# Side-chain replacements in a minibinder against RecR

The target is recombination protein RecR from Mycobacterium tuberculosis.

Target sequence: MFEGPVQDLIDELGKLPGIGPKSAQRIAFHLLSVEPSDIDRLTGVLAKVRDGVRFCAVCGNVSDNERCRICSDIRRDASVVCIVEEPKDIQAVERTREFRGRYHVLGGALDPLSGIGPDQLRIRELLSRIGERVDDVDVTEVIIATDPNTEGEATATYLVRMLRDIPGLTVTRIASGLPMGGDLEFADELTLGRALAGRRVLA

Starting binder sequence: MTFKEFMEIAKQEAKEYFKKYLEENPGKYDITIEQVFEIIDEWFEILIDMQKKMRKKHPKRFGKKIDD

The two are predicted to dock like this:
């Protein structure tokens, strides 16, 4: 075990996905053997990425500009918004080539066990987007595409309950067998979660 | 049913869900059921407040179905 900055570097590298302790150590010692200018260049690139990465002012996606390419695409249906947890989920939906609307990135999911609450998610931004017209278009459908797990289901339940009574707004779930007839097996999972959330409303 | 009544039912359902989850996973988390209930109470207050503010700012778009 090393001490000081060398060990700190090994530890930080080991936090990266796919990098185990042996690889972290090998990379760290490689970095010690290169020219100082090579280190300066690496540090500069990391800082440039950190400082230059923006989040779309409308949807929260990763963007080079104030608005991301999807929010700037006039061919997209601005009245339909698909809510996802993270920017990477946008790419998953886009690969289906079946969605022609726009997105909203929450930045995570509600999790009382790890302390992620509503004020840490882009829920205020979602409500503002619905209340304020983007590109002079009212949002008429919100598709909730949070993950089908404990946190994603909790998040979906809260969003549905916040949004369901807004005039002119239809709230759907991509994973729950919505009016578009989704996956029955996946719908059964979301139907159970929805049944738990809504059963006392009917009494 | 009013929006406030609906949100209260949703809050109790969330509490019951996490109570069951913690009872089925004892010792997995360093948090008590009581602490989780307090967090859920805070969350629903935040969500209700968010909606109230938006209904005030955009009453035609959001409607006025909150009882407060």
């Amino acid at each position: 075990m090393f001490e000081g900055p060398v060990q700190d570097l090994i530890d930080e590298l080991g936090k990266l996905p796919g990098i185990g302790p042996k690889s972290a150590q090998r990379i760290a010692f490689h970095l010690l053997s290169v020219e100082p200018s090579d280190i300066d260049r690496l540090t500069g690139v990391l800082a440039k990425v950190r400082d230059g990465v923006r989040f779309c002012a409308v949807c929260g996606n990763v963007s080079d500009n104030e608005r991301c390419r999807i929010c700037s695409d006039i061919r997209r249906d601005a009245s339909v918004v698909c809510i996802v947890e993270e920017p990477k989920d946008i790419q998953a939906v886009e690969r289906t080539r079946e969605f022609r609307g726009r997105y909203h990135v929450l930045g995570g999911a509600l999790d009382p066990l790890s302390g992620i609450g509503p004020d840490q998610l882009r829920i205020r931004e979602l409500l503002s987007r619905i209340g304020e017209r983007v590109d002079d278009v009212d949002v008429t459908e919100v598709i909730i595409a949070t993950d089908p797990n404990t946190e994603g289901e909790a998040t979906a339940t809260y969003l549905v309950r916040m949004l369901r009574d807004i005039p002119g707004l239809t709230v759907t779930r991509i994973a729950s067998g919505l009016p578009m007839g989704g996956d029955l097996e996946f719908a059964d999972e979301l139907t159970l979660g929805r049944a738990l959330a809504g059963r006392r409303v009917l009494a | 049913m009013t929006f406030k009544e609906f949100m209260e039912i949703a809050k109790q359902e969330a509490k019951e869900y996490f109570k069951k989850y913690l009872e089925e996973n004892p010792g997995k988390y360093d948090i008590t059921i009581e602490q989780v209930f307090e967090i859920i109470d805070e969350w629903f207050e935040i969500l209700i407040d968010m909606q109230k503010k938006m209904r005030k700012k955009h009453p035609k778009r959001f409607g006025k179905k909150i009882d407060d």

Nothing here rests on a binding measurement; structures and outcomes alike are predicted.

## The end of helix 2 and the following loop

Trial 1 makes the replacement Met54Phe in the starting binder, the first baseline, and predicted affinity is about the same. Met54 rests against RecR Leu127, and the larger ring also reaches target Ile130, Gly131 and Ile166. Meanwhile, binder Phe62 leaves target Leu127, and binder Lys57 loses its salt bridge to target Glu132. The gains and losses may cancel. The baseline keeps Met54.

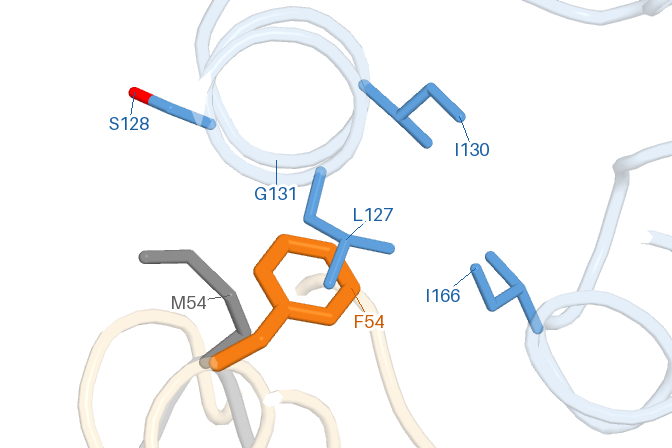
Met54Phe, with the old side chain in gray, the new one in orange, and RecR Leu127, Ser128, Ile130, Gly131 and Ile166 in blue. Each close-up shows one of several predicted models, with close polar atoms joined by dashes; some don't hold up in repeat predictions, and the text doesn't count them.

Trial 2 tests Gly63Trp, and computed binding goes down. This loop glycine only grazes RecR Pro167. The tryptophan variant cannot be placed reliably, so contacts offer no explanation, though the loop may need glycine's small size or backbone freedom. Gly63 stays.

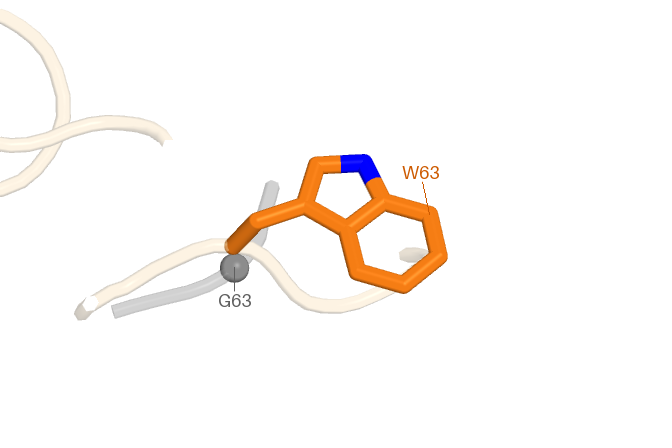
Gly63Trp, with no target residue near enough to be drawn.

In trial 3, Arg61Leu is expected to hurt binding. Arg61 lies against RecR Ile130 and Gly131 and hydrogen-bonds to the target backbone at Ile130, Val139 and Pro167. A leucine side chain cannot donate hydrogen bonds, a plausible cause, although the variant's modelled position is too uncertain to confirm it. Arg61 is retained.

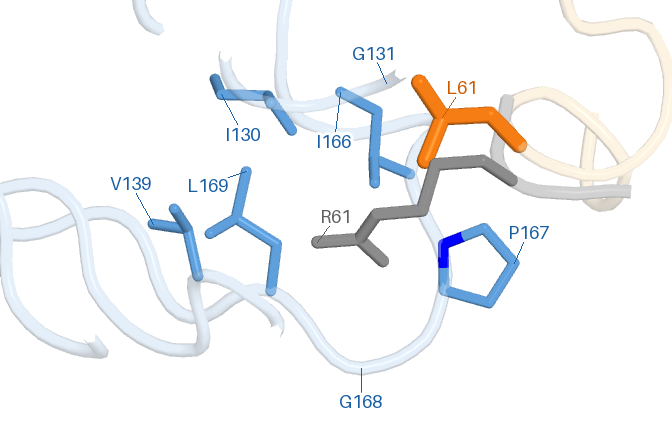
Arg61Leu beside RecR Ile130, Gly131, Val139 and Pro167.

## Helix 1 and its neighbors

Trial 4 introduces Tyr21Lys, and predicted affinity is much higher. The tyrosine leans on RecR Leu113. Lysine keeps that contact, reaches target Thr150 and forms a salt bridge with target Glu151. Its hydrocarbon stem and charged tip appear to suit a spot where a nonpolar residue lies near an acidic one. Other helix 1 contacts shift too, with binder Phe3 meeting target Met162 and binder Met7 meeting target Tyr158. Lys21 enters the baseline.

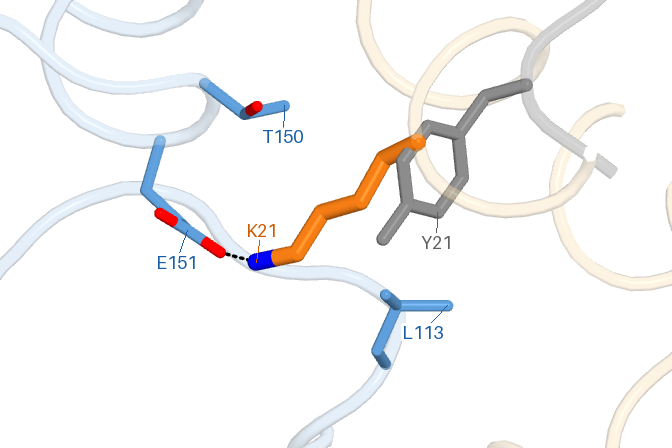
Tyr21Lys with RecR Leu113, Thr150 and Glu151.

With Phe6Gly in trial 5, computed binding goes up. Phe6 lies along RecR Arg161 and Arg164, with a backbone hydrogen bond to the former. Glycine hardly reaches target Arg161, and binder Glu13 loses its salt bridge to that residue. These lost contacts do not explain the improvement. Gly6 is carried forward.

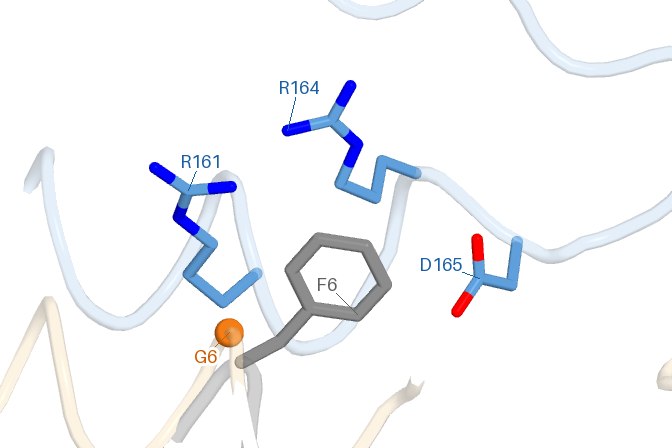
Phe6Gly near RecR Arg161, Arg164 and Asp165.

Trial 6 combines Gly6Tyr, Tyr17Gln and Leu47Tyr, and predicted affinity is lower. Tyr6 gains hydrogen bonds to RecR Arg161 and Arg164. Gln17 gives up the old tyrosine's contacts with target Glu153, Ala154 and Leu190. On helix 2, binder Tyr47 loses leucine's contacts with target Pro118 and Ile123 and instead hydrogen-bonds to the backbone of target Arg161. A hydroxyl may fit the largely nonpolar leucine site poorly, but no single replacement can be blamed. None is kept.

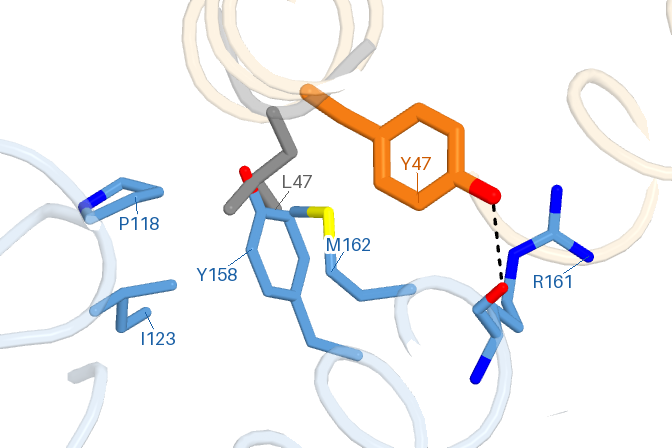
Leu47Tyr among RecR Pro118, Ile123, Tyr158, Arg161 and Met162.

## Helix 2 against the target loop around Pro112

Trial 7 applies Ile33Thr, Val36Ala and Trp43Ile, and computed binding goes down sharply. Binder position 33 has no lasting target contact in either form. Val36 touches RecR Pro112, whereas alanine only brushes target Leu113. Trp43 spans target Leu110, Asp111, Pro112, Gly117 and Pro118, while isoleucine no longer reaches Leu110 or Asp111. This trial alone cannot separate the effects, and the baseline stands.

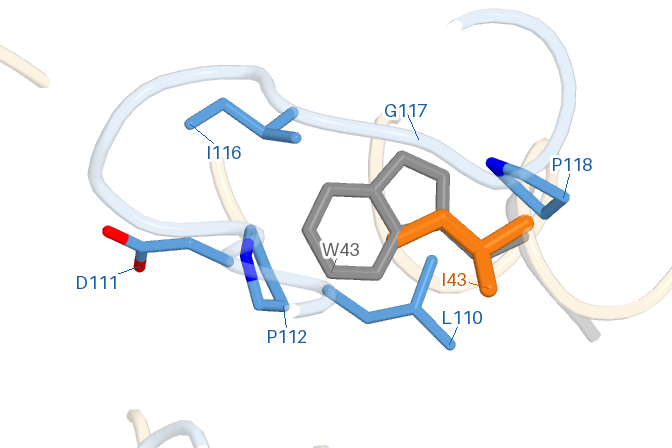
Trp43Ile in the combined variant, with RecR Leu110, Asp111, Pro112, Gly117 and Pro118.

Trial 8 makes Trp43Ile alone, and predicted affinity is much lower. Of the tryptophan's partners, isoleucine retains only RecR Pro112 and Pro118. The broad, flat indole probably covers this loop in a way that a short, branched side chain cannot. This replacement is enough to produce a large loss like that of trial 7, although that does not show the other two to be harmless. Trp43 stays.

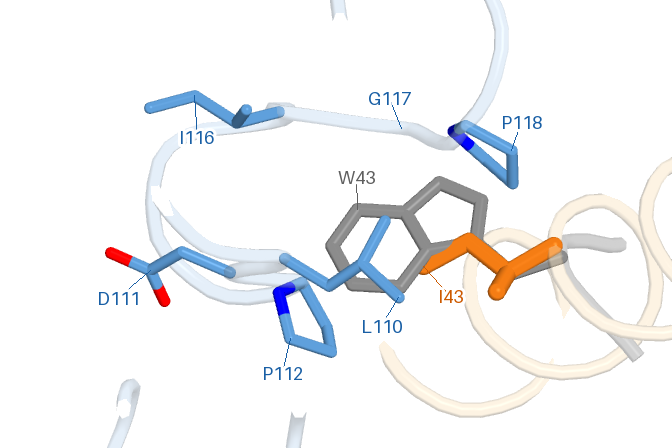
Trp43Ile alone, with RecR Leu110, Asp111, Pro112, Ile116, Gly117 and Pro118.

## Aromatic residues in the binder's loops

Phe62Ile, in trial 9, is expected to hurt binding. Phe62 sits against RecR Leu127, Ile130, Gly131 and Ile166, and isoleucine keeps all of these except Ile130. Both side chains are nonpolar, so the ring's reach and shape are the likelier advantage on this patch. The baseline keeps Phe62.

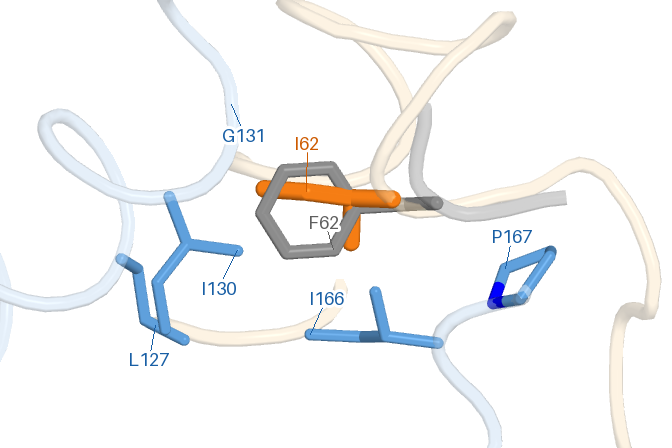
Phe62Ile beside RecR Leu127, Ile130, Gly131 and Ile166.

Trial 10 tests Tyr29Met, which leaves computed binding essentially level. Either side chain rests on RecR Leu113, suggesting that this contact needs neither a ring nor a hydroxyl. Tyr29 remains.

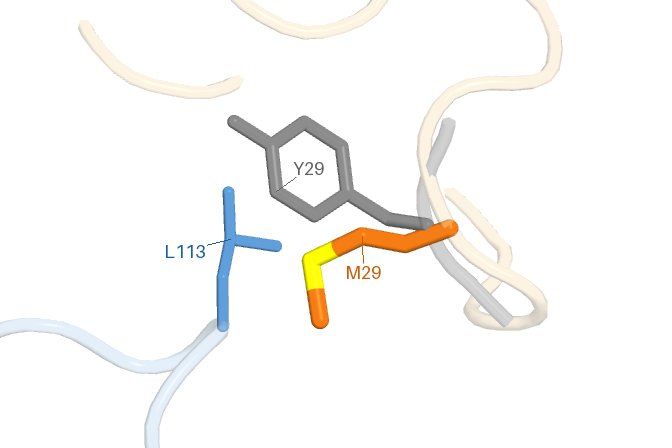
Tyr29Met next to RecR Leu113.

## Both helices around target Tyr158

Trial 11 brings together Gly6Tyr, Tyr17Asp and Leu47Phe, and predicted affinity is slightly higher. Tyr6 lies against RecR Arg161 and Arg164 and hydrogen-bonds to both. Asp17 loses the old ring's contacts and only skims target Thr150. Phe47 preserves leucine's contacts with target Pro118, Ile123, Tyr158 and Met162 and adds Leu110.

Trial 6 shares Tyr6, so the difference between the two variants comes from binder position 17, 47 or both. Phenylalanine's fit in the nonpolar site is a reasonable explanation, but it is not isolated. All three replacements join the baseline.

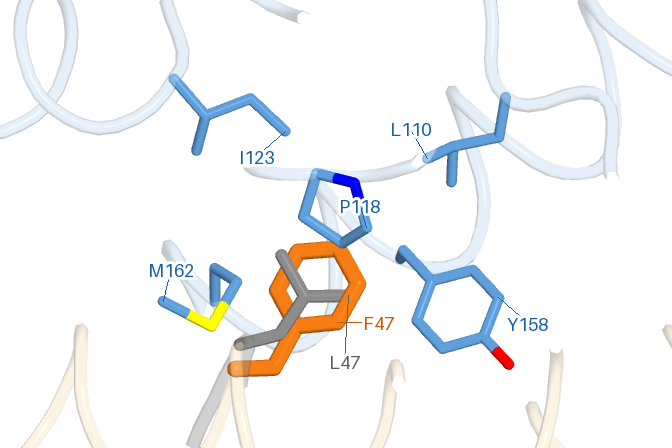
Leu47Phe among RecR Leu110, Pro118, Ile123, Tyr158 and Met162.

Trial 12 makes Asp17Met, Val36Ala and Phe47Gly, with little change in predicted affinity. Met17 picks up RecR Glu153 and Ala154, while Ala36 keeps target Pro112 but loses Leu113. Gly47 gives up all the ring's packing and makes only a backbone hydrogen bond to target Tyr158. Gains at binder position 17 or elsewhere may offset that loss, so the trial does not show that the ring is dispensable. The baseline is unchanged.

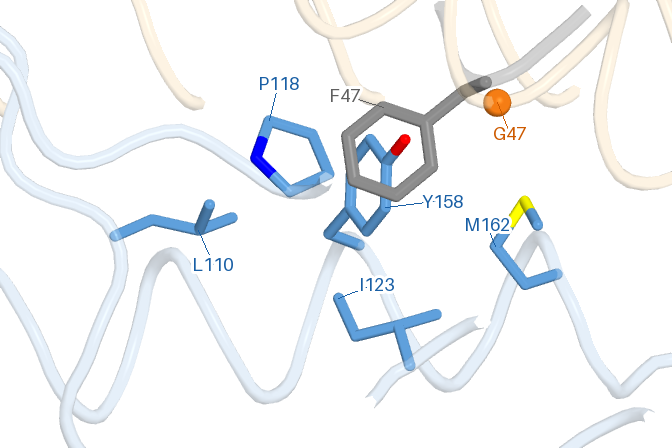
Phe47Gly with RecR Leu110, Pro118, Ile123, Tyr158 and Met162.

In trial 13, Ala10His sends computed binding down steeply. Ala10 sits against RecR Tyr158, whereas histidine meets target Thr157. Binder Tyr6 loses its hydrogen bonds to target Arg161 and Arg164, and binder Phe3 leaves target Met162. The imidazole seems too bulky for this close approach and probably shifts helix 1. Ala10 stays.

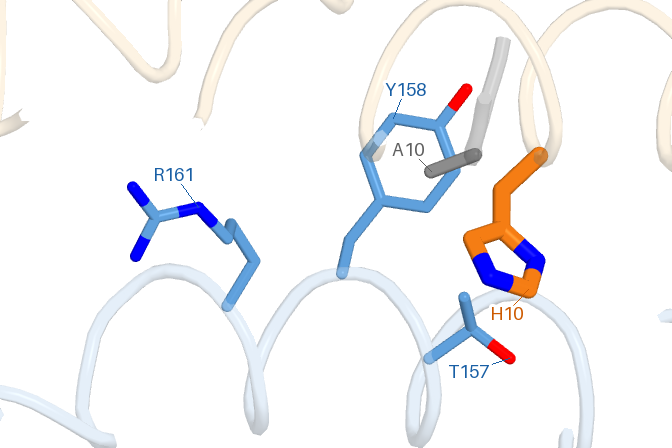
Ala10His near RecR Thr157, Tyr158 and Arg161.

Trial 14 is Phe47Trp, which is expected to hurt binding greatly. Tryptophan keeps RecR Tyr158 and Met162 and adds Arg161, but loses target Leu110, Pro118 and Ile123. Binder Tyr47 shows a similar pattern in trial 6, suggesting that rings larger and more polar than phenylalanine fail to settle into this site. Phe47 is retained.

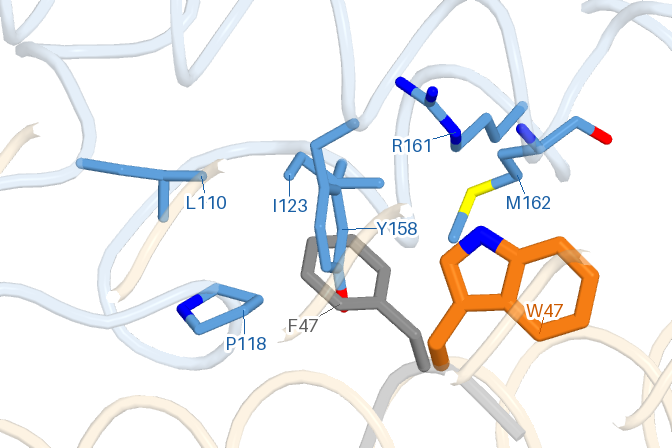
Phe47Trp among RecR Leu110, Pro118, Ile123, Tyr158, Arg161 and Met162.

## Helix 2 beside target Leu127

Trial 15 tests Met54Glu, and computed binding holds about steady. Glutamate touches RecR Leu127 and Ser128, as methionine does. Nearby, binder Arg55 gains a hydrogen bond to the backbone of target Arg164, while binder Lys57 loses its salt bridge to target Glu132. Tolerance of both a ring and a charge suggests that binder position 54 is partly exposed. Met54 stays.

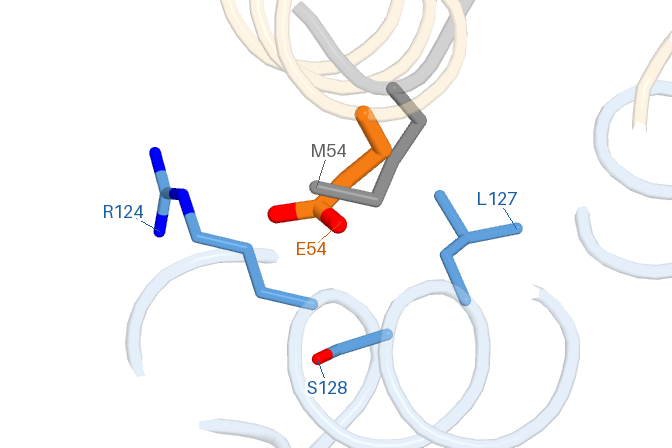
Met54Glu beside RecR Arg124, Leu127 and Ser128.

## The whole interface

The best design is the baseline from trial 11. It differs from the start by Phe6Tyr, Tyr17Asp, Tyr21Lys and Leu47Phe, and its predicted affinity is much higher.

Final binder sequence: MTFKEYMEIAKQEAKEDFKKKLEENPGKYDITIEQVFEIIDEWFEIFIDMQKKMRKKHPKRFGKKIDD

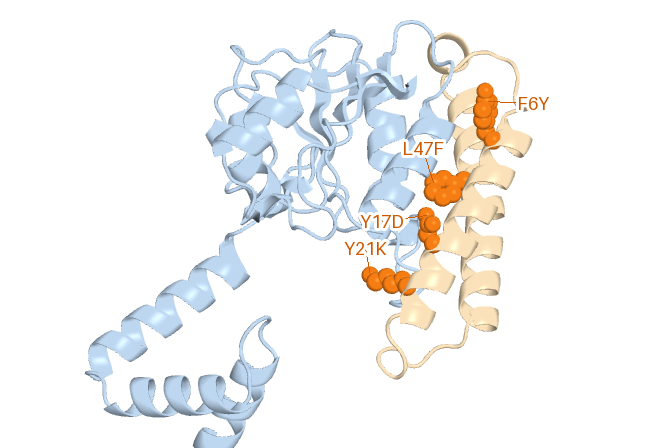
The final complex, with RecR in pale blue, the binder in pale orange and the side chains that differ from the start as orange spheres.

Against RecR, the predictions favor a nonpolar center flanked by well-placed polar groups. The strongest preferences are for tryptophan at binder position 43, spread over the target loop around Pro112; lysine at 21, within reach of target Glu151; and a small side chain at 10, against target Tyr158. In the binder's last loop, they favor Arg61 for hydrogen bonds to the target backbone and Phe62 for the patch around target Ile130. Phenylalanine appears to suit binder position 47, although its advantage over smaller residues is not isolated.

Binder positions 29 and 54 tolerate the replacements tried, and the evidence at 6 and 17 is mixed. The predictions argue against trading binder Trp43 or Phe62 for isoleucine, removing the polar head of Arg61, adding bulk at 10 or 63, and placing tryptophan at 47. Across the series, they reward a side chain that matches its site in shape and chemistry more reliably than one that is simply larger.